Q: The target is a nucleotidyltransferase domain-containing protein from Methanomicrobiales, with this sequence: MGKPVLTELFKTEERIRILRYVAGQRQVTTTAVAGATETSKPLVSRYLRLLVKGGFCTQRGRAYTWNENARSLAVKRLLNIDLLAAAVPLPEWSRGIGIYGSYAEGTNTADSDLDLWVLVDEYTPDLEIPAARVEKDASAAAGTEANLLILTPERLSDLRETDQPFYTSLIRSSVTLEGASIDNA

The starting minibinder is: MDEELLKEFAKFIYEFRKVASKEGGWEYQLGNSLRKAFFQDPKERLEKLGEKKKIIEEFLKERDPELYERFLRLLEKEVEYLKKEIEKQ

Structure prediction before any mutation:
Amino acid sequence: MGKPVLTELFKTEERIRILRYVAGQRQVTTTAVAGATETSKPLVSRYLRLLVKGGFCTQRGRAYTWNENARSLAVKRLLNIDLLAAAVPLPEWSRGIGIYGSYAEGTNTADSDLDLWVLVDEYTPDLEIPAARVEKDASAAAGTEANLLILTPERLSDLRETDQPFYTSLIRSSVTLEGASIDNA
Amino acid sequence: MDEELLKEFAKFIYEFRKVASKEGGWEYQLGNSLRKAFFQDPKERLEKLGEKKKIIEEFLKERDPELYERFLRLLEKEVEYLKKEIEKQ
């Protein structure tokens, strides 16, 4: 037991901004975090030590590395879903929208793309244009390159037969943000 | 910019995905990369499409040479459009 980490972890908007940044980076310093979040160095330093004490980060010298233990993965998943659910509404032309891959698993780093899927009844060339808008908006919200996979029930069935490793990874990691799910196929 | 050219490019991506779906999901993701060019400024769009030309050639030239030629013609149309925009005073 030992730690009131959850209360302190999410205590203020400033701490949440620091947490999102730190959890999204492989490694940070106090100076880098303060600059990126526009917060004071003393506040950042205090919070980074809290993260180390709670097991979310490991410190070596001036560097803080985000750990990949069970709680750290869960916190990053929560932060990702919270951000994207608000920023990526269900398109009216679709049945469902969600994420997969590293953002869905909480393993994303600064180098990771944001992988999203959208479920539609039928894929037509006309969908590429509005899909690009969703992709652009998601990219802006997450601060990284977004990739939107357009899925139909037929495409899911095809993937299962033609690329089983990708299909398995997609279904296993999928998190539905809004609307119909893809994992009941 | 040019609505007809954008629609032609969207049709190219649609057909590209049909070919790529036979090869698995990662080739499908290449189609997503091409889509990213849609709302770039004309100079940036041409640059992005040019960056992908080698990969598209490696994938399509043997698999669907007609579709590859269509991509090349789309690039030529983009170059022509950009030249017209630059020639305006």

A: Every structure and outcome here is computed, so designs are compared by their predicted interfaces, with nothing measured in an experiment.

Q: How does I13E/K36H compare with the starting design?

A: It scores below the start, which remains the incumbent. In binder helix 1, Ile13 rests against target Glu128, whereas Glu13 makes no lasting contact and may be repelled. In helix 2, His36 still reaches target Glu145 and the Ala146 backbone, but lacks lysine's salt bridge to Glu135 and hydrogen bond to Asn147. Either swap could be responsible.

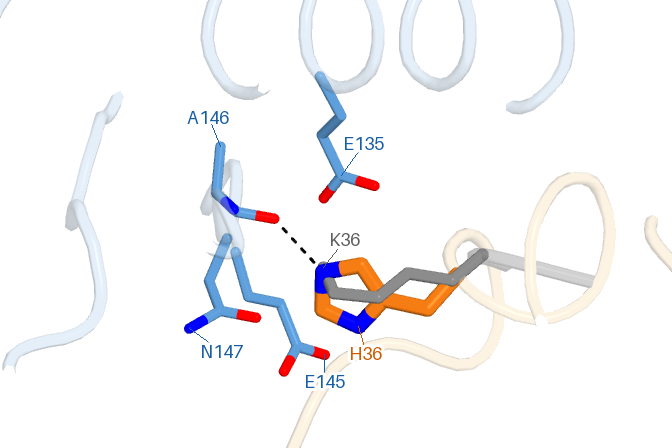
K36H is shown with target Glu135, Glu145, Ala146 and Asn147, with the old side chain gray, the new one orange and target residues blue. These views use one predicted model apiece and draw its polar contacts as dashes; the text follows the consensus of the predictions, so the two can differ.

Q: What about N32L/F38M, both in helix 2?

A: This design comes out behind. Leu32 settles against target Asn147 and Leu148, which Asn32 only grazes. However, Phe38 spans target Glu128, Ile129 and Ala132, while Met38 keeps only Ile129. A broad ring may cover this helix face better than a flexible chain, though the swaps are not separated.

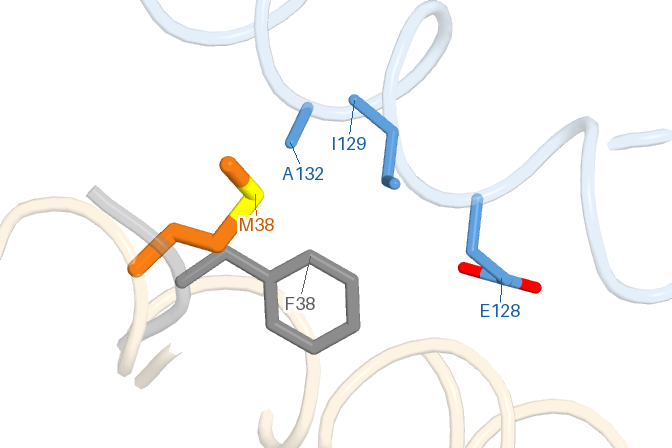
F38M is shown with target Glu128, Ile129 and Ala132.

Q: What does L6I/Y14E do in helix 1?

A: It scores far below the incumbent, and the prediction cannot place the binder reliably. In the incumbent, Leu6 touches target Ile129, and Tyr14 lies across target Tyr123, Thr124 and Pro125. Replacing that ring with a charge plausibly removes an anchor, but Ile6 may contribute too.

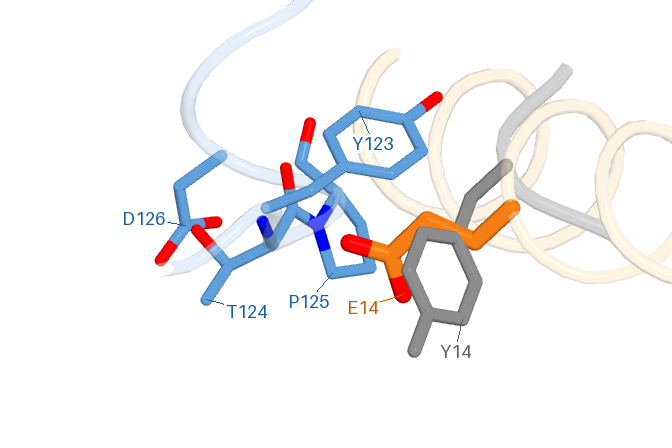
Y14E, laid onto the earlier pose, is shown with target Tyr123, Thr124, Pro125 and Asp126.

Q: And Y14F/R35K?

A: The prediction puts it behind. Phe14 preserves tyrosine's contacts. In helix 2, Arg35 forms salt bridges with target Glu128 and Glu135, lies against Ala131 and Ala132, and hydrogen-bonds to the Leu148 backbone. Lys35 retains only Glu128 and Ala132, which makes it the likelier cause.

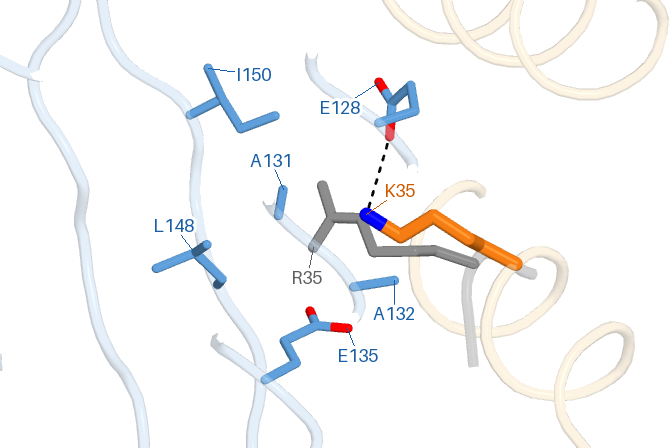
R35K is shown with target Glu128, Ala131, Ala132, Glu135 and Leu148.

Q: How does A10F/F39Y fare?

A: It scores about level, and the incumbent stays. Phe10 in helix 1 leans on target Pro125 and Glu128, which alanine hardly reaches. In the loop after helix 2, Tyr39 keeps target Ala132, trades Arg133 for Lys136 and hydrogen-bonds to Glu135. Binder Leu6 and Ile13 lose their contacts, so gains and losses may cancel.

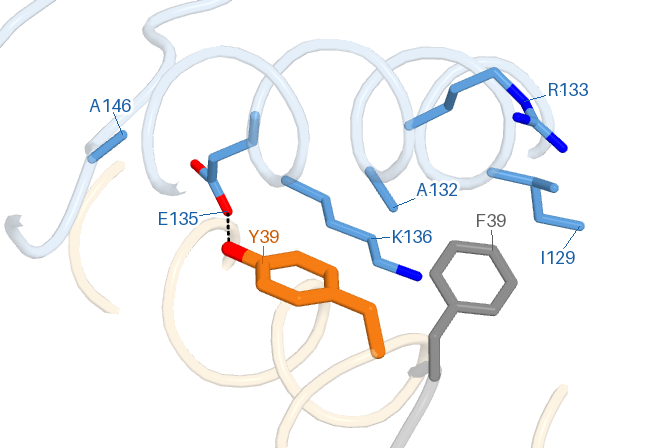
F39Y is shown with target Ala132, Arg133, Glu135 and Lys136.

Q: What happens with R35K alone?

A: It scores below the incumbent. Lysine again holds target Glu128 and Ala132 but misses Glu135, Ala131 and the Leu148 backbone, and binder Lys36 loses its salt bridge to Glu135. Positive charge alone appears insufficient: arginine's flat, branched tip can donate hydrogen bonds in several directions at once.

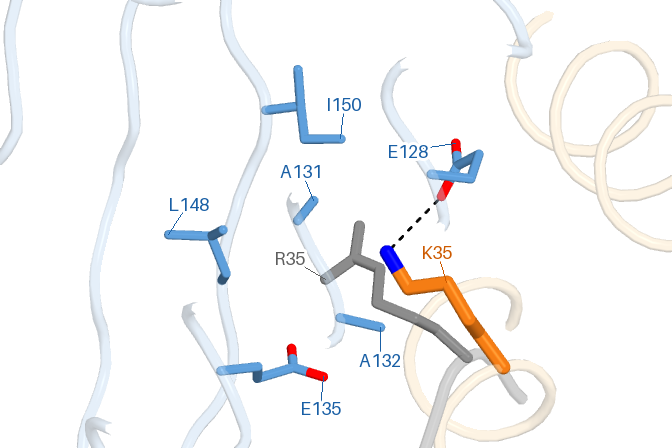
R35K is shown with target Glu128, Ala132, Glu135 and Leu148.

Q: And K11P, in helix 1?

A: The prediction is essentially unchanged, and the swap is not kept. Lysine and proline alike only brush target Pro125. Binder Glu3 gains a salt bridge to target Arg133, while binder Phe38 loses its contacts. Proline usually strains a helix, yet no net cost shows here.

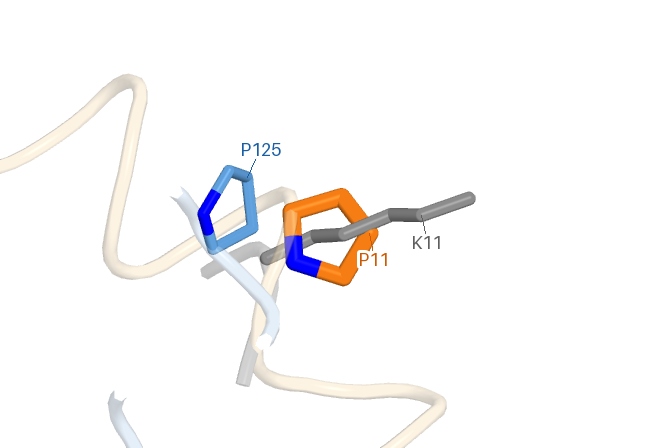
K11P is shown with target Pro125.

Q: Where does R17E/N32Y land?

A: It lands behind, with the binder repositioned. Arg17 in helix 1 lies against target Tyr123, hydrogen-bonds to it and pairs with Glu128; Glu17 pairs with target Arg155 instead. Tyr32 gains contact with the target strand from Asn147 to Leu149. The charge reversal may pull the binder out of place, although the bulky tyrosine could also push it.

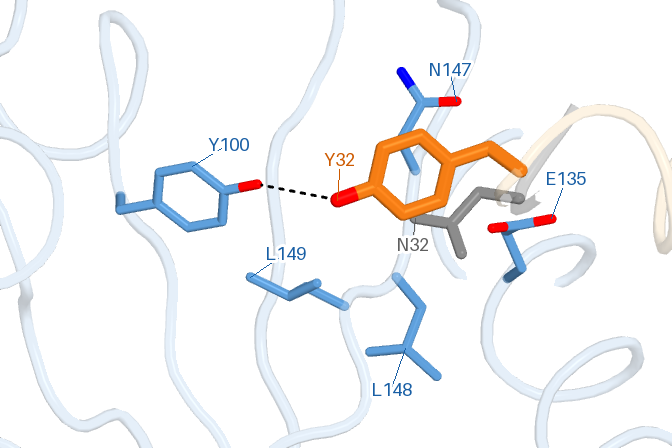
N32Y is shown with target Asn147, Leu148 and Leu149.

Q: What about Y14M/S21N?

A: This design scores far below the incumbent and has no dependable placement. Ser21, in helix 1, sits at the fringe near target Arg155 and Thr162. Methionine may be a poor substitute for the ring over target Tyr123 and Pro125, but an effect of Asn21 cannot be excluded.

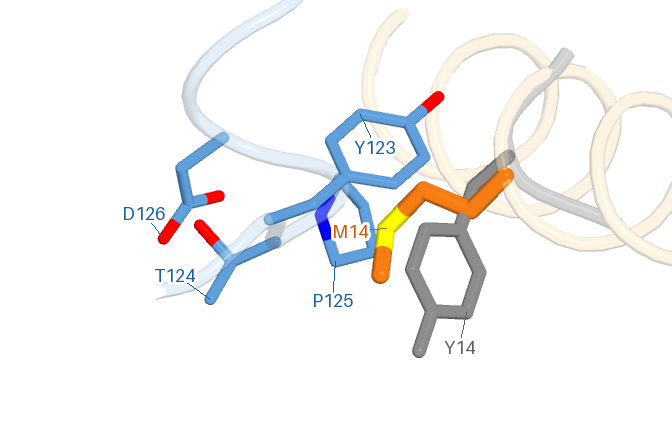
Y14M, laid onto the earlier pose, is shown with target Tyr123, Thr124, Pro125 and Asp126.

Q: And Y14N by itself?

A: It comes out behind. The small, polar asparagine has no lasting hold on the target patch that tyrosine covers. Binder Arg17 also loses its hydrogen bond to target Tyr123, and binder Ile13 and Phe38 leave target Glu128. This suggests that the ring helps seat its neighbors.

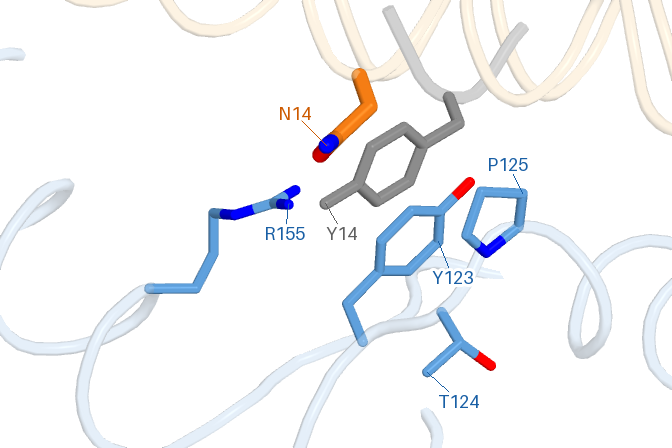
Y14N is shown with target Tyr123, Thr124 and Pro125.

Q: How does S21A/K52V do?

A: It scores above the start and becomes the incumbent, so both swaps carry forward. Ala21, like serine, only skims target Arg155, and neither Lys52 nor Val52 in helix 3 has a persistent target contact. Binder Tyr28 gains Arg155, while binder Phe38 loses target Glu128. Alanine may steady helix 1, but the contacts do not explain the gain or show which swap matters.

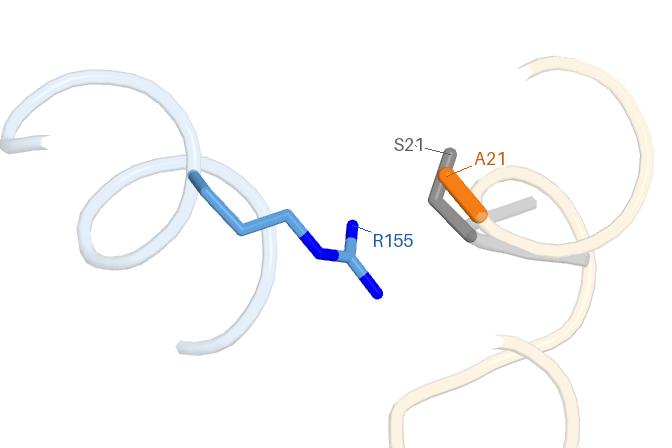
S21A is shown with target Arg155.

Q: What does R35K do on this new background?

A: It falls far behind. Lys35 now reaches both target Glu128 and Glu135, yet lacks arginine's contact with Ala131 and its hydrogen bond to the Leu148 backbone. Binder Lys36 again loses its salt bridge to Glu135. Pairing with the acids therefore seems to be only part of arginine's role.

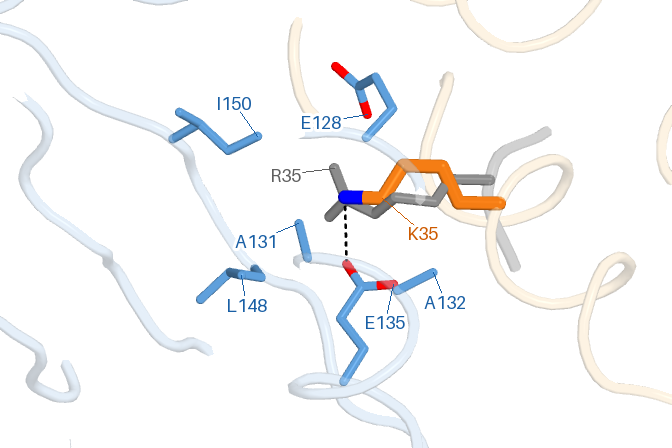
R35K is shown with target Glu128, Ala131, Glu135 and Leu148.

Q: And Y14P?

A: It scores far below the incumbent, and the binder sits differently. Pro14 touches only target Tyr123, giving up Thr124 and Pro125, and binder Arg17 loses its hold on Tyr123. Proline removes the aromatic surface and may also distort helix 1.

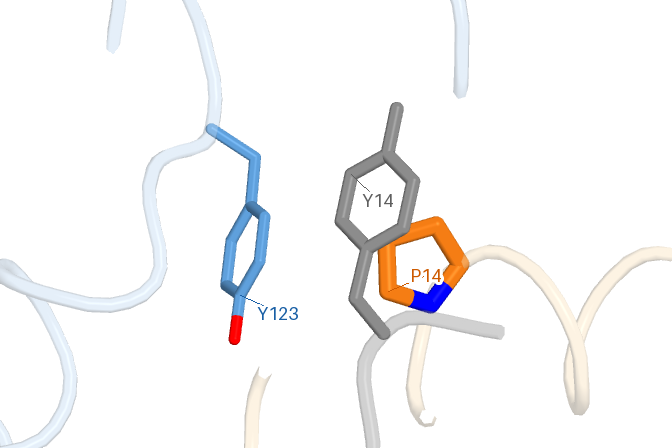
Y14P is shown with target Tyr123, with the old binder laid onto the new pose.

Q: What about G25S/N32D, in helix 2?

A: The design comes out far behind. Ser25 keeps glycine's backbone hydrogen bond to target Asp163, adds another through its side chain and touches target Phe166. Asp32, however, puts a negative charge near target Glu135, where asparagine is neutral. That repulsion could outweigh the new contacts.

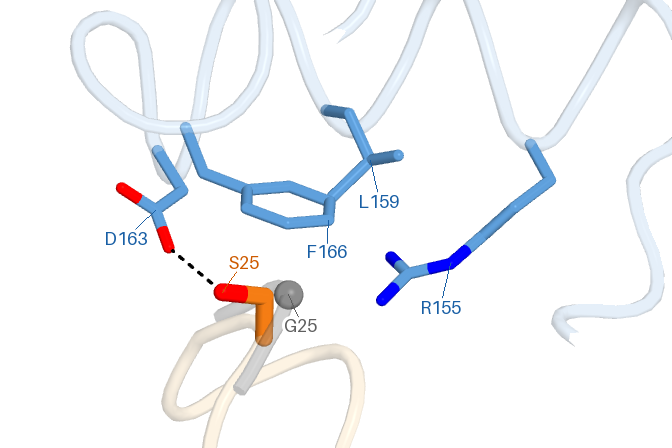
G25S is shown with target Arg155, Leu159, Asp163 and Phe166.

Q: How does R35I compare?

A: It scores below the incumbent. Isoleucine keeps only target Ala132, lacking the charge and hydrogen-bond donors to engage Glu128, Glu135 or the Leu148 backbone. Binder Lys36 loses its salt bridge too. The contacts do not explain why lysine fares worse still on this background.

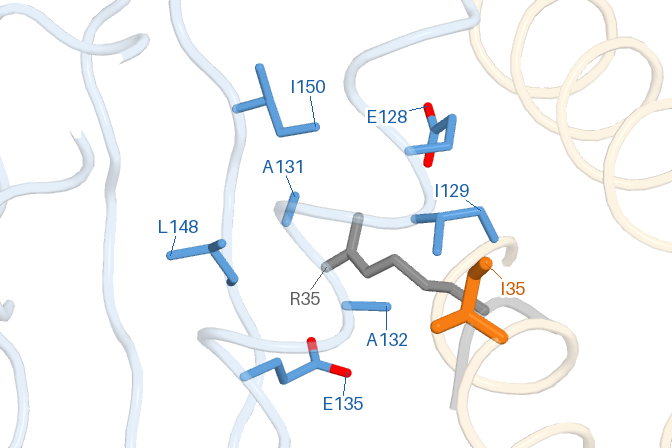
R35I is shown with target Glu128, Ala132, Glu135 and Leu148.

Q: And R17T/K48G?

A: It ends up far behind, with no trustworthy binding position predicted. Threonine is short and uncharged, so it is unlikely to link target Tyr123 and Glu128 as Arg17 does. Lys48 has no regular target contact, but glycine there could weaken helix 3. Either effect may contribute.

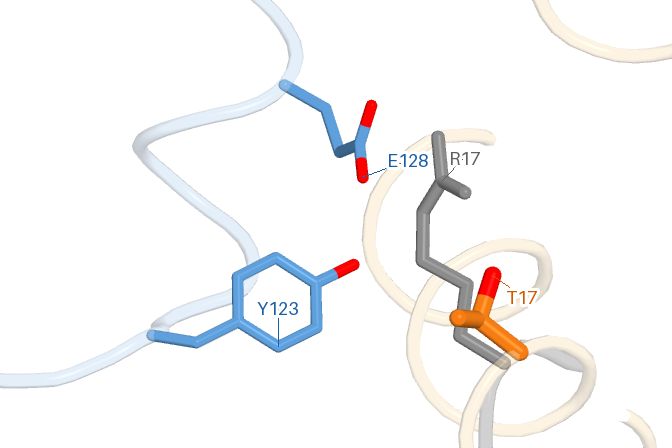
R17T, laid onto the earlier pose, is shown with target Tyr123 and Glu128.

Q: What does G25S do alone?

A: It comes out ahead and joins S21A/K52V in the incumbent. Serine's side chain hydrogen-bonds to target Asp163, replacing glycine's backbone bond, and binder Phe38 regains target Glu128. A small hydroxyl donor plausibly suits this acidic loop residue. The result also points to Asp32 as the liability in G25S/N32D.

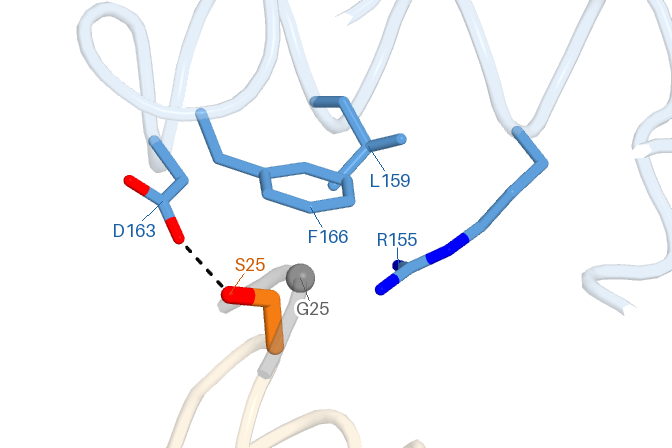
G25S is shown with target Arg155, Leu159, Asp163 and Phe166.

Q: What about I13K/R35K?

A: It scores far below the incumbent, and the binder's placement becomes uncertain. Ile13 and Arg35 both meet target Glu128 in the incumbent. Lys13 could in principle pair with that acid, but no benefit is evident. R35K is costly by itself on earlier backgrounds, so the share due to I13K is unknown.

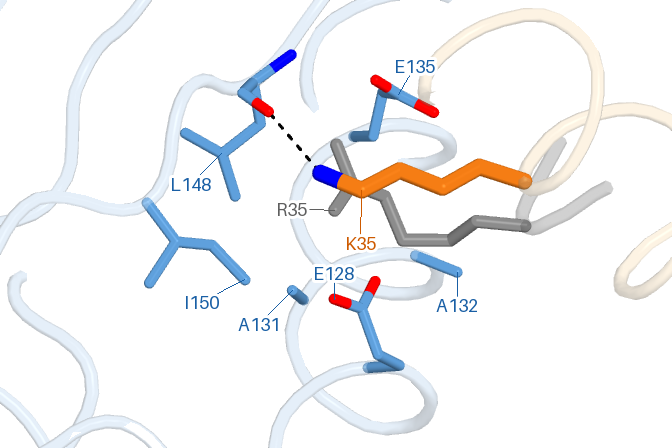
R35K is shown with target Glu128, Ala131, Ala132, Glu135 and Leu148.

Q: Which design is best overall?

A: The one carrying S21A/G25S/K52V, which scores far above the start and has a confidently predicted interface. Its sequence is: MDEELLKEFAKFIYEFRKVAAKEGSWEYQLGNSLRKAFFQDPKERLEKLGEVKKIIEEFLKERDPELYERFLRLLEKEVEYLKKEIEKQ

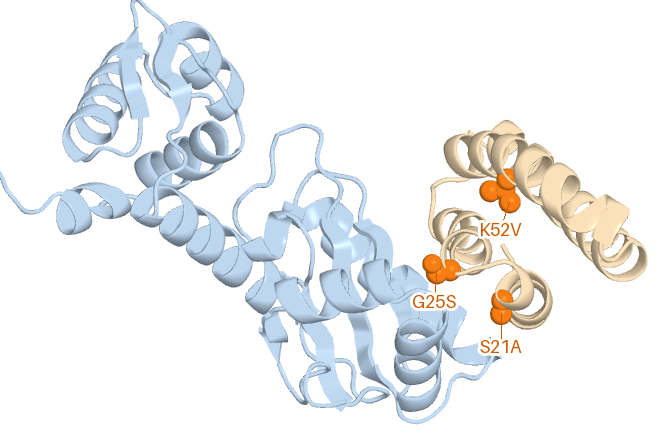
The whole final complex is shown with the target pale blue, the binder pale orange and the side chains changed by S21A/G25S/K52V as orange spheres.

Q: What does this target want from a binder?

A: The predictions favor arginine at binder position 35, linking target Glu128, Glu135 and the Leu148 backbone; neither lysine nor isoleucine matches it. They favor an aromatic ring at binder position 14, over target Tyr123 and Pro125. Tyrosine is the supported choice, while phenylalanine keeps the contacts but appears only alongside R35K. Serine at binder position 25 is favored as a hydrogen-bond donor to target Asp163.

With weaker evidence, from paired swaps, the predictions favor keeping binder Arg17 against target Tyr123 and Glu128, and binder Lys36 against target Glu135 and Glu145. Nonpolar binder residues Leu6, Ile13, Phe38 and Phe39 cover the target helix around Glu128, Ile129 and Ala132. Binder Ala21 and Val52 help as a pair, for unclear reasons, and binder positions 10, 11 and 39 show some tolerance.

The predictions argue against replacing binder Arg35, giving up the ring at binder position 14, or putting a negative charge at binder position 32, beside target Glu135. Extra contacts alone do not guarantee stronger predicted binding, since designs with larger side chains at position 32 gain them and still come out behind.